# Fitting a minibinder to a Hymenobacter DUF4296 protein

How can one small protein satisfy a surface that mixes oily, aromatic and charged side chains? The target, a DUF4296 domain-containing protein from Hymenobacter, presents all three along its helices, and any polar group a binder buries there must trade water for a new partner.

Target sequence: MLTQLVLSAGLLLAAASCARPEQVLPPPNLLSKEEITALLIEFHLLESRIESSRLSPDSARALFQIMHRDVLWQHKLKESDSTFEHSYRYYAMNGKDLDGIYATVIDSLAAREKKMGTKPLPPHH

Starting binder, 80 residues: MNERFKKLFDKLKERDVFGFGYEIYMAEKFIDEGGLDNIPEDKLKKLLKDFEDIVNNDPDPEEIIKAIVYLISVIVRYSQ

Predicted structure:
């Protein structure tokens, strides 16, 4: 009983500490939720195109890394400064923020599939 | 524990289901960076069990994305 109450209090204190931005500091150029959402949609579309290309796993991974960097660069981001990853982690720390982002991502991807028809994504050959 | 999540991710990839490969990439990256290390063992076992149950119950792509995003959110919240 007392031990479980102490553990519960410790979890609450950790949650309060997580509300403080000491672990994941906002990057100087924190991406907006809209920017994160747009990038996620682009990365999903990129991965879908690579999946349909019949590349070997090593070639697909190498191509994804190049194109992922190019997408970031088109949005004036450098992969080396980790602005996208730090912004993503910042929103993931508050789960409601990430849920809202992904609700929009999922809706956008579903709408895209509907416009292209109702069939599943192309299979790999 | 890292290996058990990665086996479930590999199982999802084998189903040739688009729309969640990027989330697997992000989750694997955070796990490889030690993201599971600070999750209490009882919480981590439940997280694995819940994720495994979703994977094994014929999930559609939206359910898969939501499950991975939840996993990522837990990882990030415990990565103090």
């Amino acid at each position: 009983m007392l031990t479980q109450l102490v553990l519960s209090a410790g979890l609450l204190l950790a949650a309060a500490s997580c509300a403080r931005p000491e672990q994941v500091l906002p990057p100087p150029n924190l991406l907006s939720k809209e920017e994160i959402t747009a990038l996620l949609i682009e990365f999903h579309l990129l991965e879908s195109r690579i999946e349909s290309s019949r590349l070997s796993p090593d070639s697909a991974r190498a191509l994804f890394q190049i194109m992922h960097r190019d997408v970031l660069w088109q949005h004036k981001l450098k992969e080396s400064d980790s602005t996208f990853e730090h912004s993503y982690r910042y929103y993931a720390m508050n789960g409601k923020d990430l849920d809202g982002i992904y609700a929009t991502v999922i809706d956008s991807l579903a709408a895209r599939e509907k416009k292209m028809g109702t069939k599943p994504l192309p299979p790999h050959h | 524990m890292n290996e058990r999540f990665k086996k479930l991710f590999d199982k999802l990839k084998e189903r040739d289901v688009f729309g969640f490969g990027y989330e697997i990439y992000m989750a694997e990256k955070f796990i490889d960076e030690g993201g599971l290390d600070n999750i209490p063992e009882d919480k981590l076992k439940k997280l694995l069990k819940d994720f495994e149950d979703i994977v094994n119950n014929d999930p559609d792509p939206e359910e898969i994305i939501k499950a991975i995003v939840y996993l990522i959110s837990v990882i990030v919240r415990y990565s103090q």

All structures and effects on binding here are computed, not measured. Each variant changes binder residues in the template, meaning the best design so far.

## 1. Is Y25L/E33K/R77P/Y78G a help, a hindrance or neither?

A hindrance, by prediction. L25 settles against target F64, but the binder shifts, losing E33's salt bridge to target R89 and R77's contact with target M93. Proline and glycine may also unsettle helix 4. The starting design remains the template.

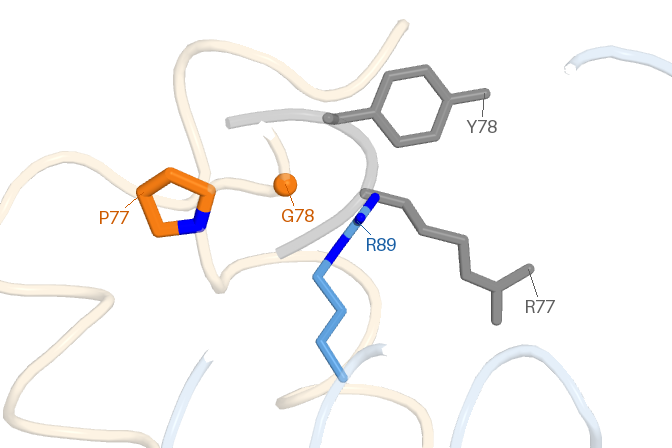
R77P/Y78G near target R89, with the old binder overlaid on the new pose; old side chains are gray, new ones orange and target residues blue. Dashes in these pictures mark polar contacts in a single prediction; the text counts only contacts that most of the models share.

## 2. Could F20H/Y22N give the binder a tighter hold?

No, the predicted hold is far looser, with no reliable placement. Loop residue F20 only grazes target H44, whereas Y22, in helix 2, nestles among target L40, F43, F64, H68 and F84. Small, polar asparagine probably cannot fill that pocket.

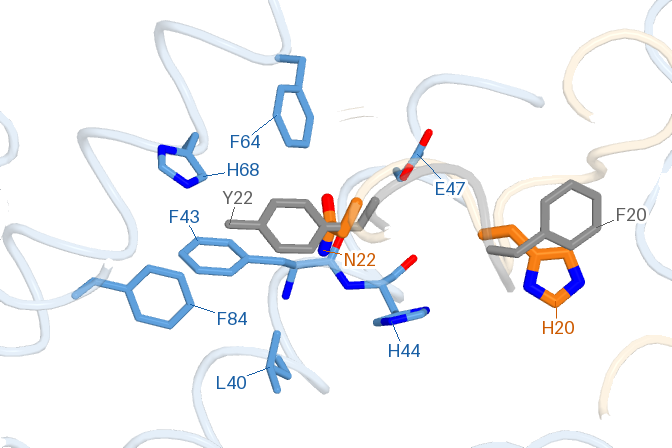
F20H/Y22N overlaid on the earlier pose, with target F43, H44, F64 and F84.

## 3. In which direction does D16T/V69A push binding?

Nowhere much, as modelled. T16 gains a loop hydrogen bond to target E51, while A69, in helix 4, keeps target Y102 but no longer reaches L98. Gain and loss may cancel, and neither change is kept.

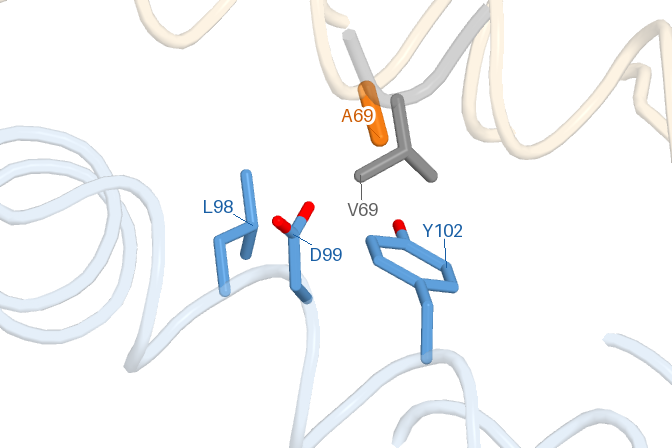
V69A beside target L98, D99 and Y102.

## 4. What is the verdict on Y22F/K66R?

Neither help nor hindrance is predicted. F22 gives up tyrosine's hydrogen bond to target H68 but keeps the other pocket contacts, suggesting the hydroxyl is dispensable. R66 loses lysine's contact with target I106. The template stands.

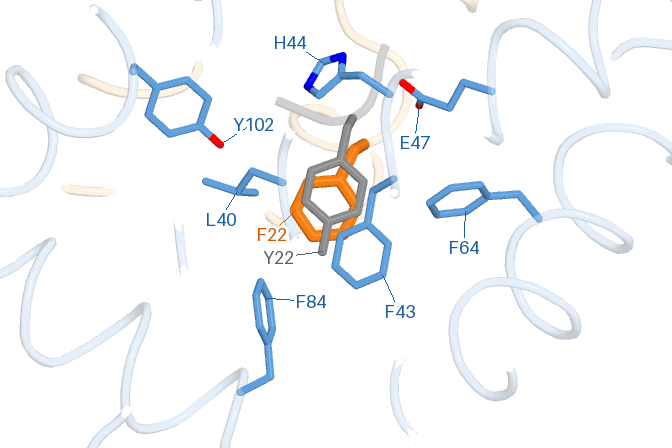
Y22F among target L40, F43, F64 and F84.

## 5. Could Y22F/Y25M tighten the hold?

Yes, a tighter hold is predicted. F22 again occupies the pocket, and flexible M25 lies against target H68, where Y25 only brushed target F64. Since Y22F brought no gain alongside K66R, methionine is the likelier contributor. This variant becomes the template.

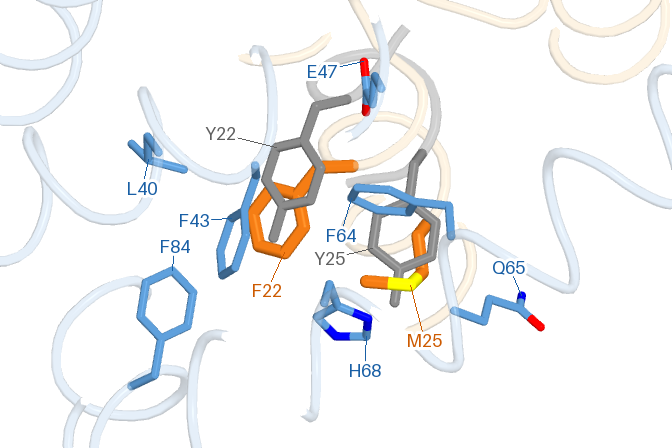
Y22F/Y25M with target F43, F64, H68 and F84.

## 6. Which way does M25Y/K29R move binding?

Downward, in the prediction. The restored tyrosine finds no steady partner, so the contact with target H68 disappears. R29 keeps lysine's salt bridge to target E85 but not its close packing. This supports methionine at 25 without isolating it.

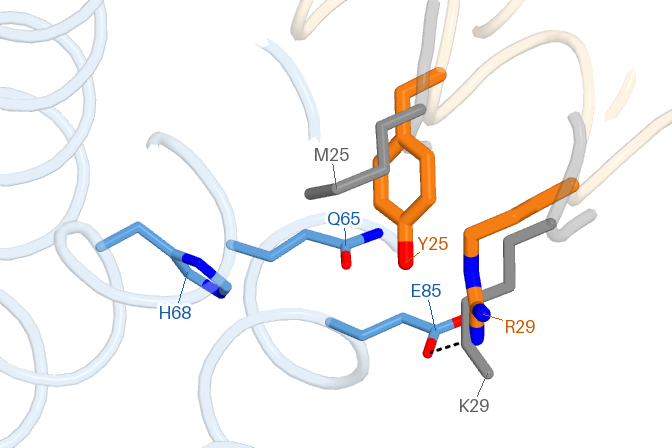
M25Y/K29R near target Q65, H68 and E85.

## 7. Does E23M/E33R help, hinder or do neither?

It is predicted to hinder greatly. Methionine still touches target Y102 but cannot reproduce the hydrogen bonds from E23, in helix 2, to target H44 and Y102. R33 swaps a salt bridge with target R89 for one with E85, making the lost hydrogen bonds the stronger suspect.

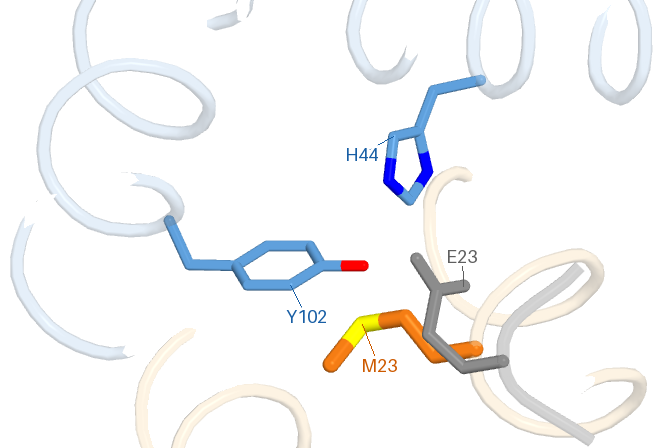
E23M beside target H44 and Y102.

## 8. Might V17S/G21W/K45E/I72E strengthen the grip?

No, the modelled grip stays similar. W21, in helix 2, spreads across target E47, A60, R61 and F64, and E72 adds a hydrogen bond to target Y88. S17 and E45 contribute little contact. The contacts do not explain the lack of gain, and the template stands.

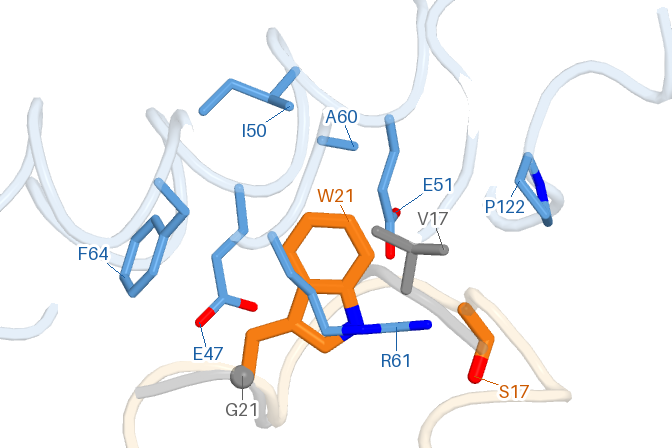
V17S/G21W near target E47, E51, A60, R61 and F64.

## 9. Where does E23V/I72F send binding?

Sharply downward, by prediction, and the binder cannot be placed with confidence. Valine lacks the carboxylate that hydrogen-bonds to target H44 and Y102. A rigid phenyl ring may also crowd target Y88, where I72 rests.

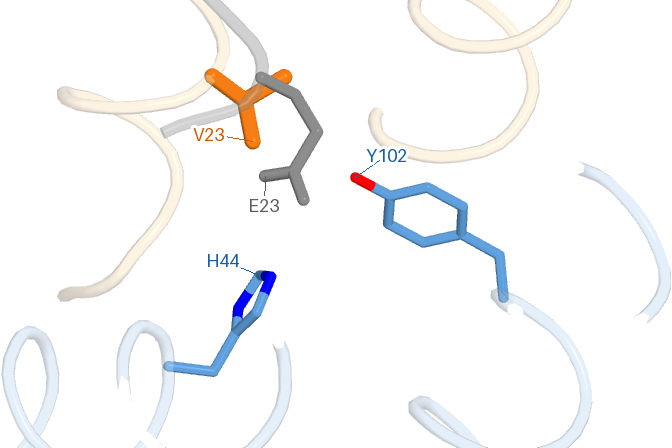
E23V overlaid on the earlier pose, with target H44 and Y102.

## 10. Is D16S/G21L/F30L/S73Q a help, a hindrance or neither?

A help, by prediction. L21 keeps glycine's backbone hydrogen bond to target E47 and adds side-chain contact with E47, R61 and F64. In helix 4, Q73 reaches farther than serine, lying against target A92 and L98 and hydrogen-bonding to D99.

S16 has no steady partner, and L30 largely gives up F30's contacts with target E85 and R89. Positions 21 and 73 plausibly supply the gain, though neither is tested alone. All four changes enter the template.

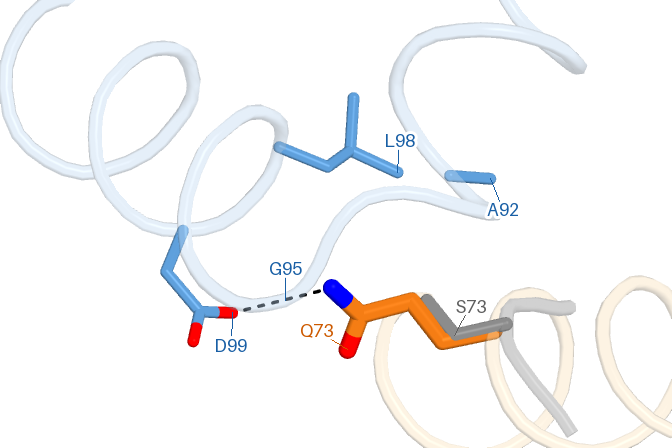
S73Q with target A92, G95, L98 and D99.

## 11. Could E62M/R77T give a tighter hold?

No, a looser one is predicted. M62 adds target L109 to the existing I106 contact. However, R77 hydrogen-bonds to the backbone of target A92 and G95 and lies along M93, and threonine seems too short to replace it.

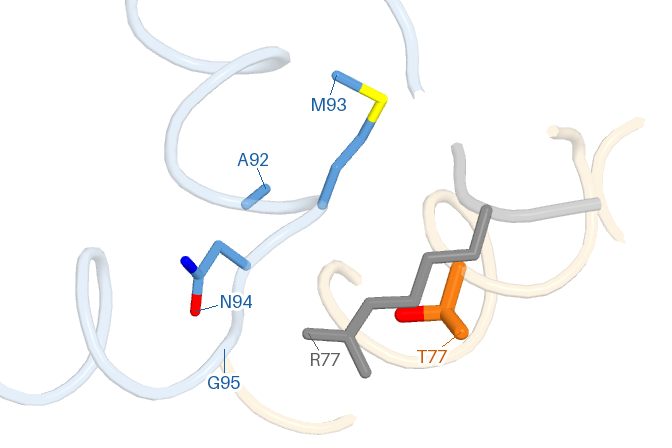
R77T near target A92, M93 and G95.

## 12. In which direction does F18W/K66I push binding?

Predicted binding stays put. Loop residue 18 leaves target E51 and A60 for I106, L109, A110 and L121, and its indole hydrogen-bonds to target E113. I66 touches target I106 as lysine did. Trading one patch for another may explain the tie, and neither change is kept.

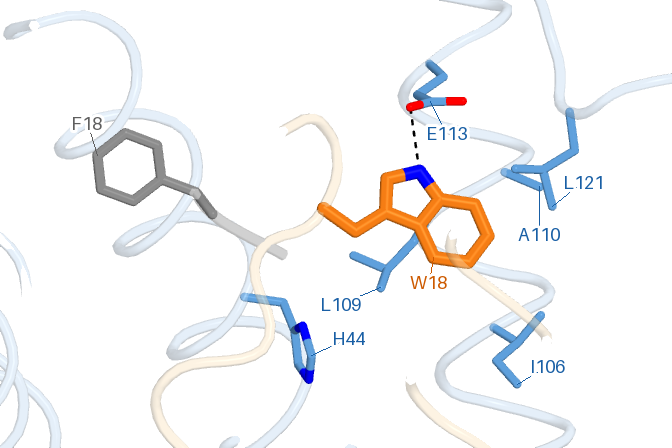
F18W near target I106, L109, E113 and L121, with the old binder overlaid on the new pose.

## 13. What is the verdict on F22L/E33L?

A predicted hindrance. L22 retains target F43 and F84 but loses L40, F64 and Y88, suggesting that leucine underfills the pocket. L33 also forfeits the salt bridge to target R89, so the cost may be shared.

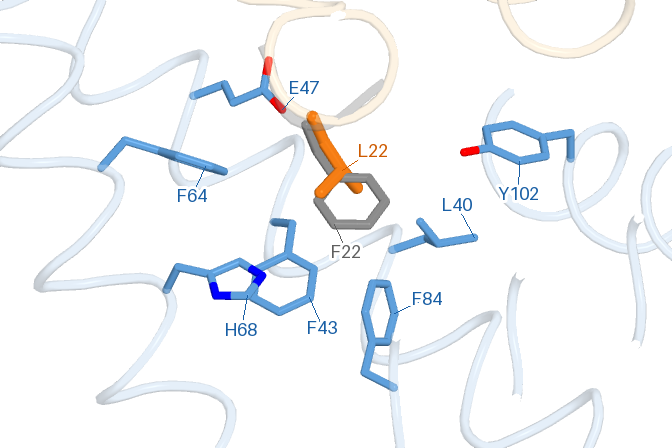
F22L among target L40, F43, F64 and F84.

## 14. Could L21I/E23K tighten the grip?

No, the predicted grip is far looser, and no dependable pose emerges. Lysine reverses the charge at 23 and cannot accept hydrogen bonds from target H44 or Y102. Isoleucine, branching nearer the backbone, may also fit less well than leucine against target R61 and F64.

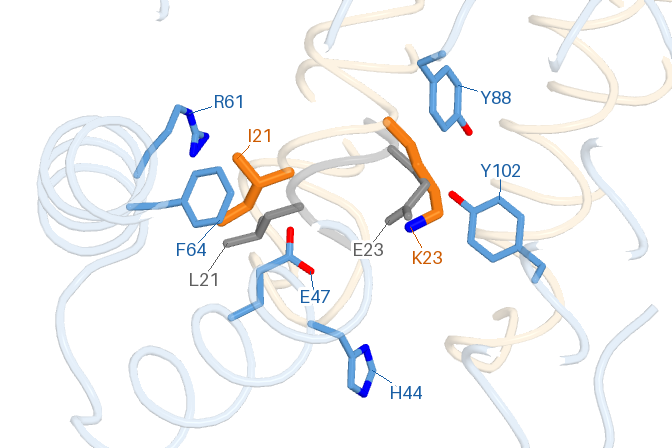
L21I/E23K overlaid on the earlier pose, with target H44, R61, F64 and Y102.

## 15. Which way does F20N/E33A/V69F/I72Y move binding?

Steeply downward, as modelled. The binder shifts: N20 loses the backbone hydrogen bond to target E47, A33 the salt bridge to target R89, and F69 the contacts with target L98 and Y102. Y72 touches target Y88 and A92, but two new rings may be too bulky for this face of helix 4.

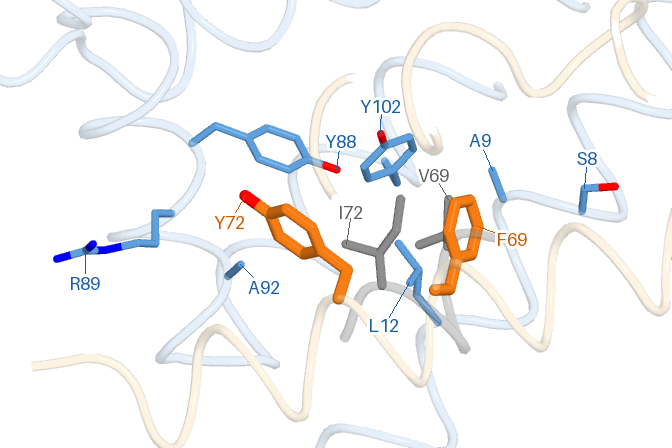
V69F/I72Y with target Y88, R89, A92 and Y102.

## 16. Does K13R/F22E/E23V/Q80W help, hinder or do neither?

It hinders, by prediction. R13 and W80 keep their predecessors' contacts. E22 puts a charge in the oily pocket and loses target F84 and Y88, while V23 loses its hydrogen bonds to target H44 and Y102. E22 now hydrogen-bonds to that tyrosine, perhaps partly compensating. A pose survives here, so E23V does not always abolish it.

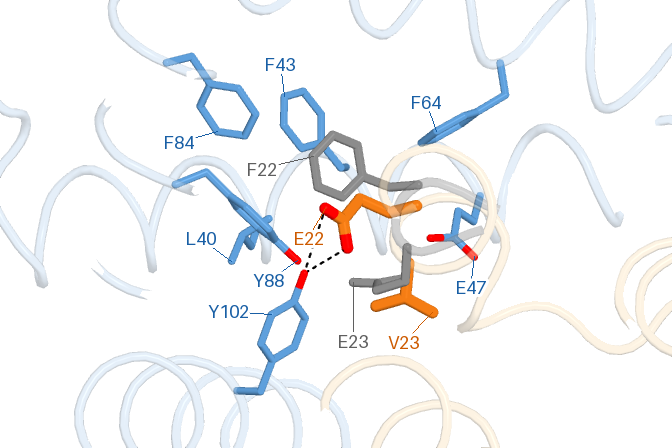
F22E/E23V among target F43, F64, F84, Y88 and Y102.

## The resulting design

Variant 10 is the best overall, with a confidently predicted interface. It differs from the start by D16S/G21L/Y22F/Y25M/F30L/S73Q.

Final binder: MNERFKKLFDKLKERSVFGFLFEIMMAEKLIDEGGLDNIPEDKLKKLLKDFEDIVNNDPDPEEIIKAIVYLIQVIVRYSQ

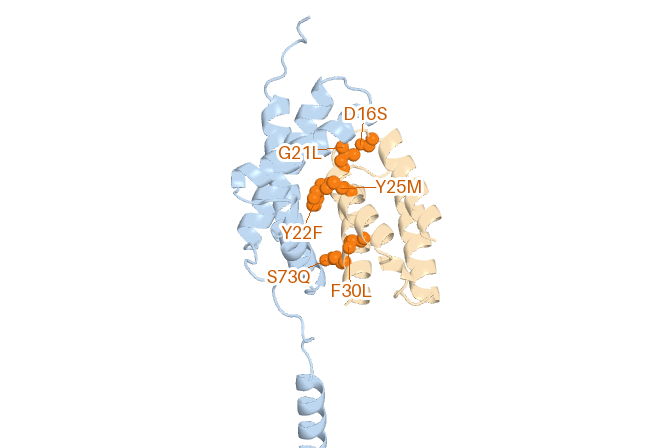
The final complex, with the target pale blue, the binder pale orange and side chains that differ from the start as orange spheres.

## What this target wants

The predictions favor an aromatic ring at binder position 22, among target L40, F43, F64 and F84, and glutamate at 23, hydrogen-bonded to target H44 and Y102. Around this pair, they favor leucine at 21 against target F64, methionine at 25 against target H68, and backbone hydrogen bonds from positions 19–22 to target E47.

On helix 4, they favor modest aliphatic side chains at 69 and 72, glutamine at 73 reaching target D99, and arginine at 77 reaching the target backbone. Binder K29 and E33 complement target E85 and R89.

The predictions disfavor non-aromatic residues at 22, replacing E23 or E33, shortening R77 and placing rings at 72. Every variant combines changes, so these preferences remain inferences.